# Fitting a nanobody to an acidic site on a DUF4258 protein

The site on this DUF4258 domain-containing protein, from the FCB group, posed a problem of mixed chemistry. Its strands and neighboring helix set glutamates and aspartates among nonpolar side chains, so a binder had to cover hydrophobic surface while leaving the carboxylates either solvated or paired.

Target sequence: MQNRLKLRRHAHERRFKRDIRRDEIREVLENGEVIEERPEATPFPKYTMLGWTRYGSRPLHVVAADDEEKDVTYVLTVYEPDPDLWTDDFREKRD

Starting nanobody: QVQLQESGGGLVQAGGSLRLSCAASAATLRYYDVGWYRQAPGKERAAAAAADRYGNTYAADSVKGRFTISRDNAKNTVYLQMNSLKPEDTAVYYCAAKFGGLLGRDYWGQGTQVTVSS

The predicted pose of the binder on its target:
Amino acid sequence: MQNRLKLRRHAHERRFKRDIRRDEIREVLENGEVIEERPEATPFPKYTMLGWTRYGSRPLHVVAADDEEKDVTYVLTVYEPDPDLWTDDFREKRD
Amino acid sequence: QVQLQESGGGLVQAGGSLRLSCAASAATLRYYDVGWYRQAPGKERAAAAAADRYGNTYAADSVKGRFTISRDNAKNTVYLQMNSLKPEDTAVYYCAAKFGGLLGRDYWGQGTQVTVSS
């Protein structure tokens, strides 16, 4: 069964305004790296993936949660991280 | 994307010891379950030792008491200490990092050969 990817309203609005394609979001979720995990979040554990699009020039953070029973990944938000707020590798917030 | 690089393999006499290292690049291993897998000629790849992101460890019965996995999140590195090596430990050893997300793939190194001579 192929996993279904569903964007929540905020993520859908954010990606449209920032010209972030759905296939770029899927690429980050499939091939990116986990940089934050909130296993206590409800109704599903949340995590943030870092990936790179546009031939490695554009970092993206994708906040997601998995519903294992329905085989669905919900995209809660997506954004290009602000280099003033994040370390140069975009893995941690700056102090 | 996560990239894993194994090192420390080689030729060793039975009864000897080796320490394998696995360095992760472009990743923070603290969010991943990690492990060492091995594949001997003609056999399926199988877990040798593993450590989850919470600190629990596992070792296959065939290596229990002889192999110890550890991780150093500050160095972004996973280790496998192999003692009392036997010829049947001869295999290609692979490092893996797994998150378990529905879409995410597991990450694997390219492998390092361990050969134990009698």

All structures and outcomes here were predicted computationally, and none was tested by experiment. Residues are numbered sequentially along each chain, without an antibody numbering scheme. Every change was made in the nanobody, and each variant was compared with the incumbent, the best design up to that point.

## 1. Gly104 to Ser

Changing Gly104 to Ser in CDR3 gave a predicted gain, and the variant became the incumbent. Both residues only grazed Leu29 and Glu30 of the target helix, so the contacts did not explain the result. Serine may have made the loop less flexible.

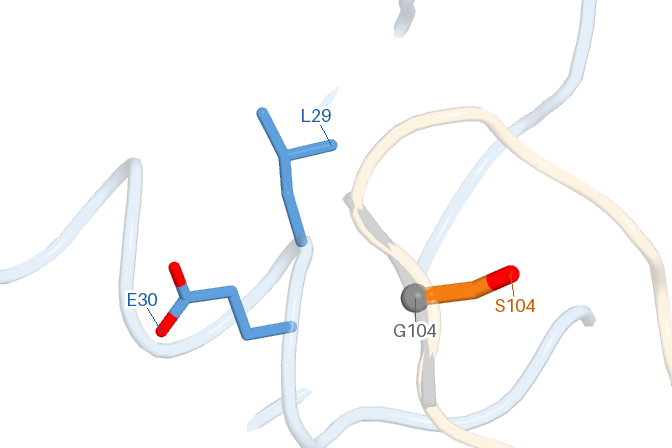
Gly104 to Ser, with the old residue in gray, the new in orange, and target Leu29 and Glu30 in blue. Here and below, any dashes link polar atoms that lie close in one sampled model; the text follows the consensus of the predictions, so the two can differ.

## 2. Thr28 to Val and Tyr32 to His

With Thr28 to Val and Tyr32 to His in CDR1, the variant ranked lower and was dropped. Position 28 lost its backbone hydrogen bond to target Glu33. Tyr32 had rested against target Val34 and hydrogen-bonded to its backbone, whereas histidine scarcely reached it. The binder also shifted, and either change could have loosened its hold on this strand.

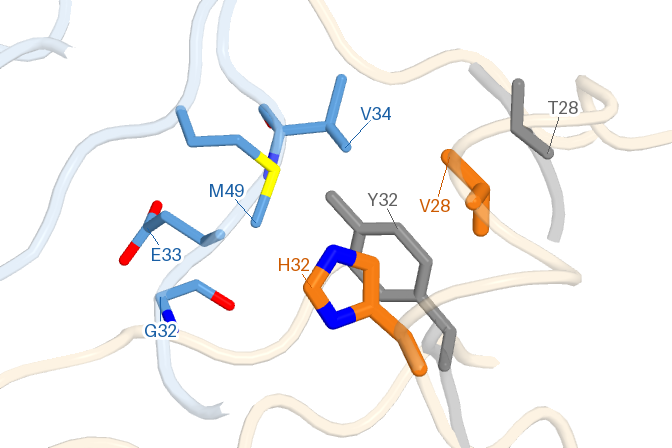
Tyr32 to His and Thr28 to Val near target Glu33 and Val34, with the old binder laid onto the new pose.

## 3. Tyr58 to Glu, Gly101 to Ser and Tyr107 to Met

Tyr58 to Glu in CDR2, with Gly101 to Ser and Tyr107 to Met in CDR3, improved predicted binding, and all three were kept. Ser101 met target Tyr47, while position 58 remained without lasting contact. Met107 gave up tyrosine's hydrogen bonds to the target backbone at Asn31 and Gly32, and binder Arg105 exchanged packing against target Asn31 for a salt bridge to Glu30. The new contacts may have outweighed the losses, but no single change could be credited.

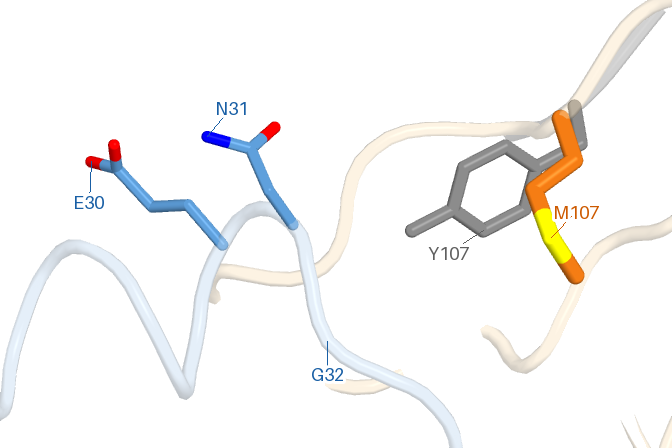
Tyr107 to Met beside target Glu30, Asn31 and Gly32.

## 4. Phe99 to Leu and Leu103 to Phe

The CDR3 changes Phe99 to Leu and Leu103 to Phe caused a large predicted loss. In the incumbent, Phe99 covered target Val34, Glu37 and Tyr47, and Leu103 lay against target Asn3, Leu29 and Thr73. The variant could not be placed reliably, which suggested that shape mattered even when both positions stayed hydrophobic.

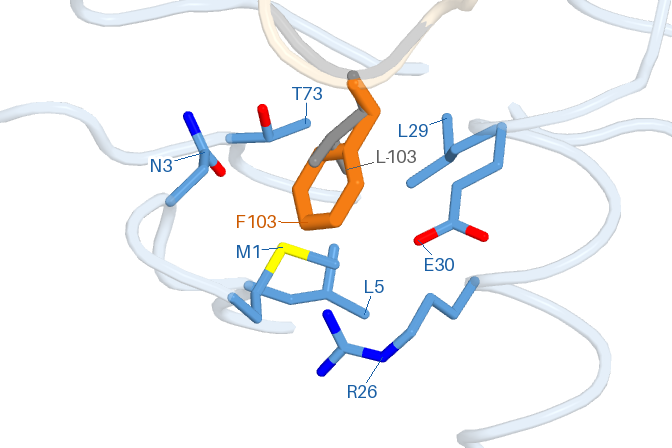
Leu103 to Phe among target Asn3, Leu5, Leu29 and Thr73.

## 5. Ala26 to Tyr, Leu102 to His and Leu103 to His

Predicted binding was far weaker after Ala26 to Tyr in CDR1 and Leu102 to His and Leu103 to His in CDR3. The backbones of Ala26 and Leu102 had hydrogen-bonded to target Arg91 and Asp66, respectively, and both leucines had supplied packing. Polar rings may have been poor substitutes, but no dependable structure was available to show this.

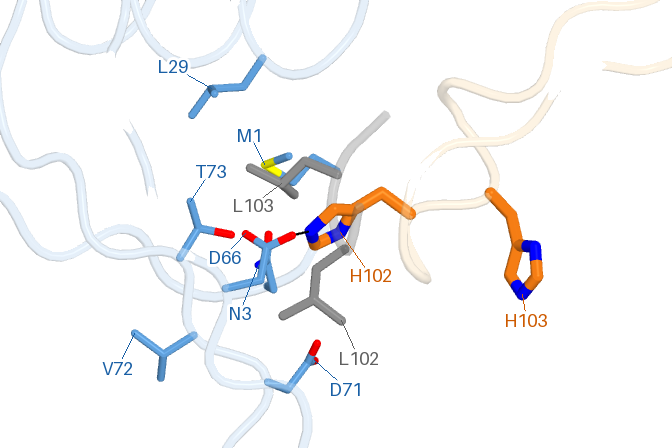
Leu102 to His and Leu103 to His near target Asn3, Leu29, Asp66 and Thr73.

## 6. Ala26 to Gly and Leu103 to Tyr

Combining Ala26 to Gly with Leu103 to Tyr gave a variant far inferior by the score. Gly26 lost the backbone hydrogen bond to target Arg91. Tyr103 reached more of the target than leucine had, adding Arg4, Leu5, Arg26 and Glu30 and bonding to the Leu5 backbone. A poorly accommodated ring or a looser CDR1 may have cost more than these contacts supplied.

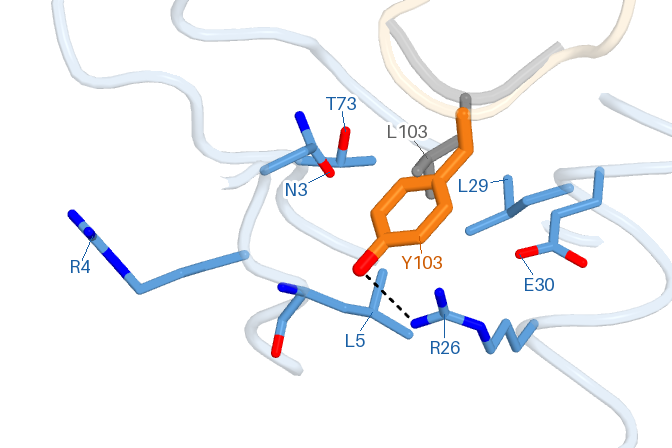
Leu103 to Tyr with target Asn3, Leu5, Arg26, Leu29 and Thr73.

## 7. Tyr32 to Phe, Ser101 to Tyr and Leu102 to Tyr

The variant carrying Tyr32 to Phe, Ser101 to Tyr and Leu102 to Tyr ranked far lower. In a shifted pose, Tyr101 hydrogen-bonded to target Glu37 and Tyr102 reached target Arg26, Leu29 and Glu30. Meanwhile Phe32, lacking the hydroxyl, left target Val34, binder Phe99 lost target Glu37 and Tyr47, and binder Ala26 lost target Arg91. The new contacts apparently came at the expense of established ones.

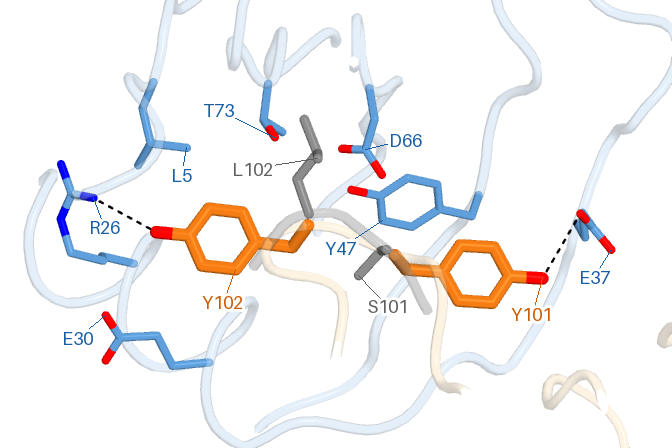
Leu102 to Tyr and Ser101 to Tyr with target Arg26, Glu37, Tyr47 and Asp66.

## 8. Ser101 to Tyr and Leu102 to Met

Ser101 to Tyr with Leu102 to Met greatly reduced predicted binding. Methionine preserved leucine's contacts with target Asn3, Asp66, Glu68 and Asp71. Tyr101 kept serine's contact with target Tyr47, adding Val34 and a hydrogen bond to Glu37, so the contacts offered no clear cause. One possibility was that Tyr101 crowded the patch already occupied by binder Phe99.

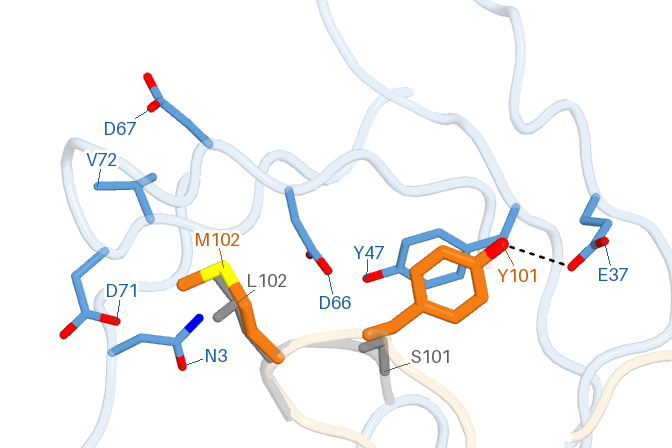
Leu102 to Met and Ser101 to Tyr near target Asn3, Glu37, Tyr47 and Asp66.

## 9. Phe99 to Tyr and Gly100 to Ser

With Phe99 to Tyr and Gly100 to Ser in CDR3, the variant was superior by the score and became the incumbent. Tyr99 retained the ring's contacts with target Val34, Glu37 and Tyr47 and added a hydrogen bond to Glu37. Ser100 brushed target Glu68, where glycine had made no lasting contact. Pairing a hydroxyl with the carboxylate was a plausible source of the gain, although the changes were not tested separately.

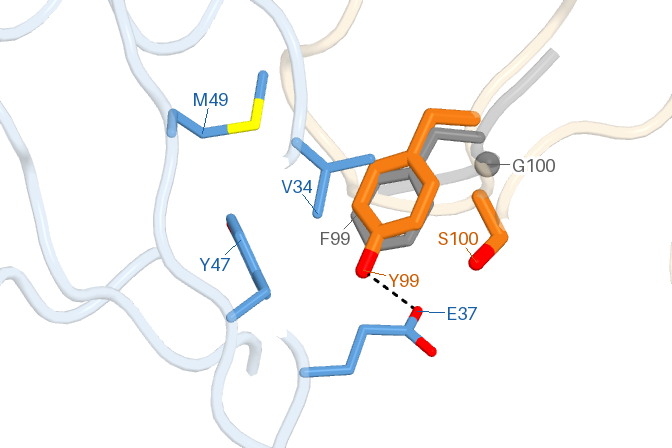
Phe99 to Tyr and Gly100 to Ser beside target Val34, Glu37 and Tyr47.

## 10. Tyr99 to Arg

A large predicted loss followed the single change Tyr99 to Arg. Arginine formed a salt bridge with target Glu37 and still touched Val34, but lost the ring's packing against Glu37 and Tyr47. Other contacts rearranged, including the loss of that between binder Val2 and target Glu33. Complementary charge apparently could not replace the aromatic ring.

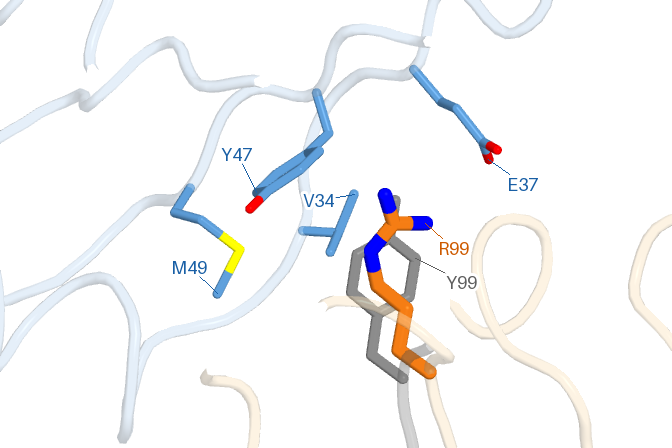
Tyr99 to Arg with target Val34, Glu37 and Tyr47.

## 11. Ala26 to Pro, Tyr31 to Asp and Tyr32 to Phe

Together, Ala26 to Pro, Tyr31 to Asp and Tyr32 to Phe in CDR1 made predicted binding far weaker, and no trustworthy pose emerged. Tyr31 had lain along the target strand from Val34 to Glu37, where aspartate would probably be repelled by the glutamates. Removing the Tyr32 hydroxyl or constraining the loop with proline could also have contributed.

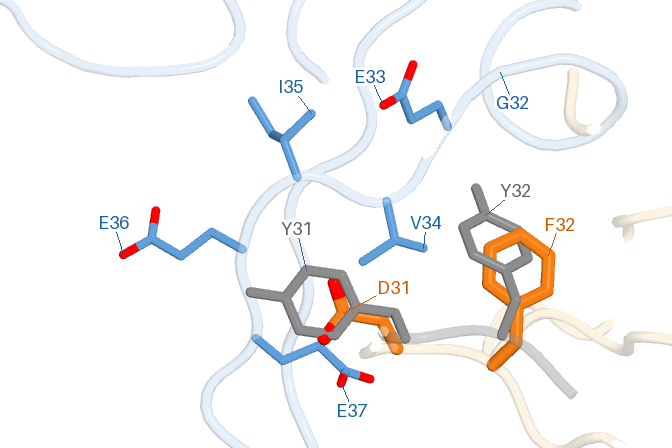
Tyr31 to Asp and Tyr32 to Phe along target Gly32 to Glu37.

## 12. Ala26 to Ser, Tyr31 to Met and Leu102 to Thr

Ala26 to Ser, Tyr31 to Met and Leu102 to Thr produced a variant that ranked lower. Ser26 kept the backbone bond to target Arg91, but Met31 no longer reached target Glu37. Thr102 gained contact with target Asn3 and another hydrogen bond to Asp66, while losing leucine's packing against Asp66, Glu68 and Asp71. Reduced coverage at either position may have been responsible.

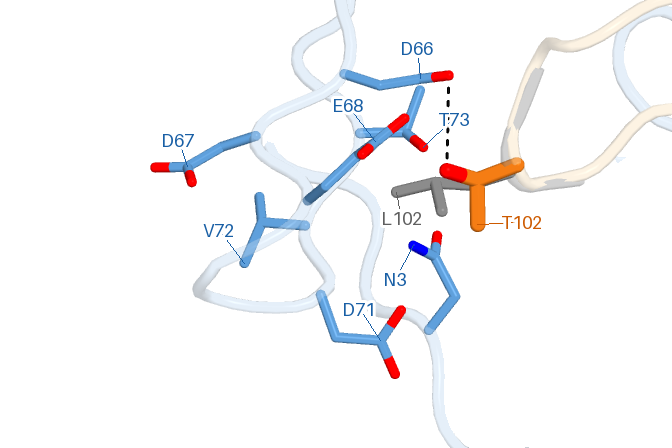
Leu102 to Thr among target Asn3, Asp66, Glu68 and Asp71.

## 13. Tyr99 to Val

On its own, Tyr99 to Val sharply reduced predicted binding. The short side chain reached target Val34 but neither Glu37 nor Tyr47, and new hydrogen bonds from binder Tyr31 and Arg105 did not compensate. Like the arginine result, this pointed to a need for a ring spanning the patch.

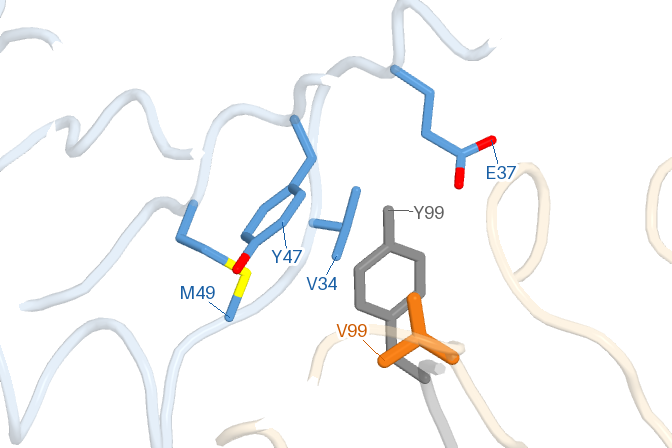
Tyr99 to Val beside target Val34, Glu37 and Tyr47.

## 14. Arg105 to His

The CDR3 change Arg105 to His left the variant far inferior by the score, with its placement uncertain. Arginine had held target Glu30 through a backbone hydrogen bond, packing and a salt bridge. Histidine, shorter and mostly neutral, probably could not reproduce this arrangement.

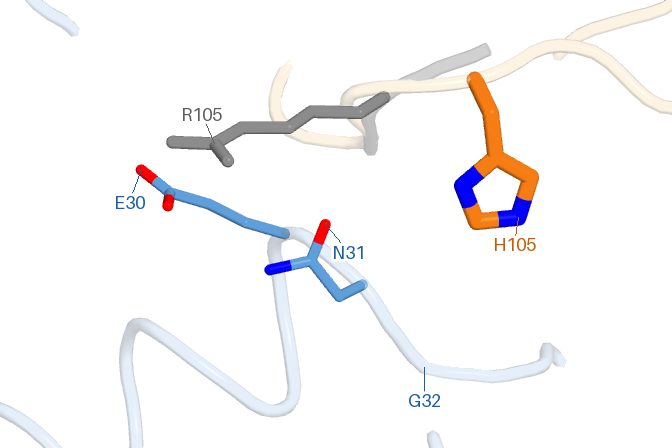
Arg105 to His near target Glu30, Asn31 and Gly32.

## 15. Ala27 to Pro, Tyr99 to Leu and Ser104 to Asp

Ala27 to Pro in CDR1, with Tyr99 to Leu and Ser104 to Asp, brought a large predicted loss. Without a reliable pose, the causes could only be inferred. Leucine removed the ring and hydroxyl that had engaged target Glu37, aspartate put a negative charge where serine had approached target Glu30, and proline may have distorted CDR1.

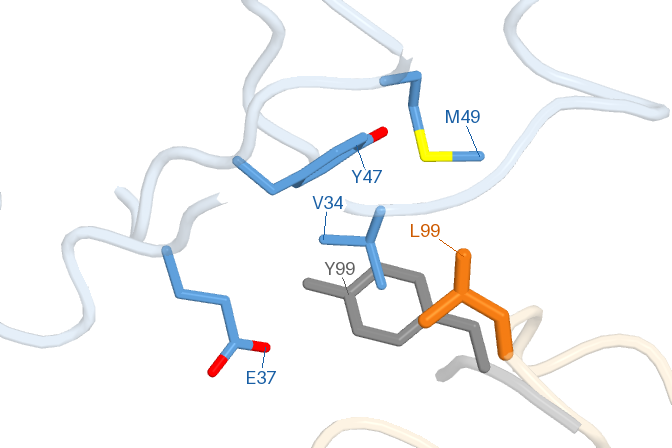
Tyr99 to Leu near target Val34, Glu37 and Tyr47, with the variant laid onto the earlier design's pose.

## 16. Leu102 to His and Arg105 to Gln

Predicted binding was weaker with Leu102 to His and Arg105 to Gln. Both positions kept their backbone hydrogen bonds, to target Asp66 and Glu30 respectively. His102 gained a hydrogen bond to target Asn3 but lost contact with Asp71, and neutral Gln105 lay against target Glu30 without a salt bridge. The missing charge was a plausible cause, though it was not isolated.

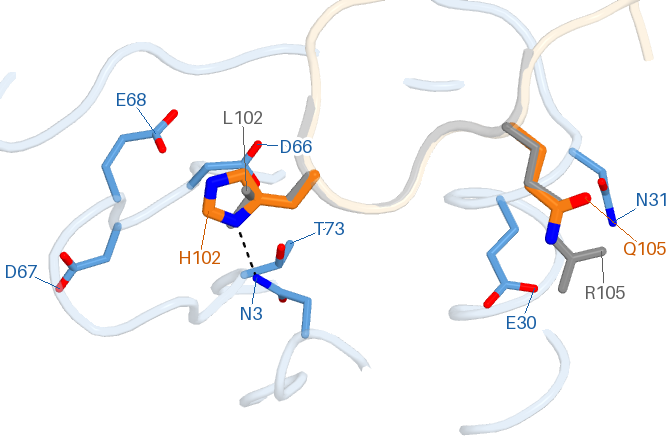
Leu102 to His and Arg105 to Gln with target Asn3, Glu30, Asp66 and Glu68.

## 17. Ala27 to Gln

After Ala27 to Gln, predicted binding was essentially unchanged, and the incumbent stayed. Both residues made only glancing contact with target Glu33 and Arg91, consistent with a position at the rim of the interface.

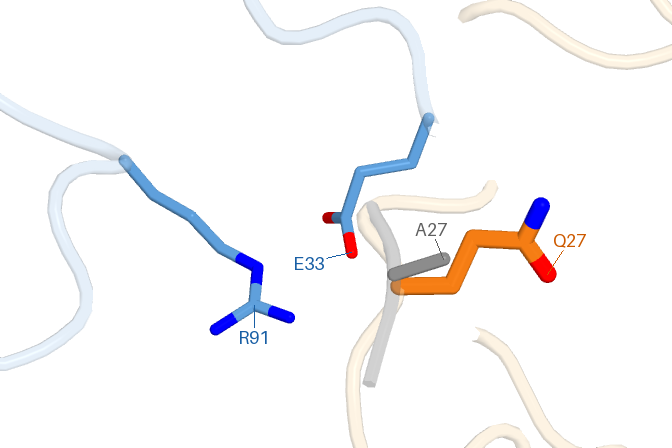
Ala27 to Gln near target Glu33 and Arg91.

## The final design and what the site favored

The best design was variant 9, which ranked far higher than the start and had a confidently predicted interface. It carried Tyr58 to Glu, Phe99 to Tyr, Gly100 to Ser, Gly101 to Ser, Gly104 to Ser and Tyr107 to Met.

Final nanobody: QVQLQESGGGLVQAGGSLRLSCAASAATLRYYDVGWYRQAPGKERAAAAAADRYGNTEAADSVKGRFTISRDNAKNTVYLQMNSLKPEDTAVYYCAAKYSSLLSRDMWGQGTQVTVSS

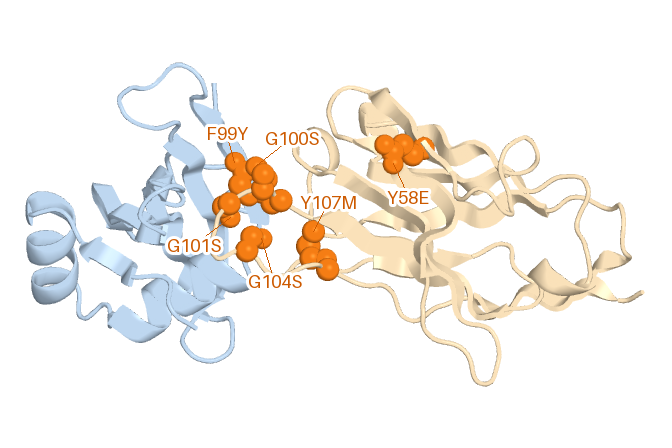
The final complex, with the target in pale blue, the binder in pale orange and the side chains that differ from the start as orange spheres.

In CDR3, the predictions favored an aromatic ring at 99 across target Val34, Glu37 and Tyr47, with tyrosine also offering a hydrogen bond. They favored arginine at 105 against target Glu30, leucine at 102 beside target Asp66, Glu68 and Asp71, and leucine at 103 against target Asn3, Leu29 and Thr73. Serine suited 101 and 104.

In CDR1, they favored tyrosines at 31 and 32 along the target strand around Val34. Supporting contacts joined the binder's Ala26 backbone, Val2 and Arg53 to target Arg91, Glu33 and Glu37, respectively. The preferences at 99, 104 and 105 were the firmest, because single changes tested them.

The predictions argued against removing the ring at 99 or the arginine at 105. More tentatively, they disfavored rings at 101 to 103 and acidic residues facing the target's glutamates. Added contacts and salt bridges were no assurance of a predicted gain, especially when existing packing was lost.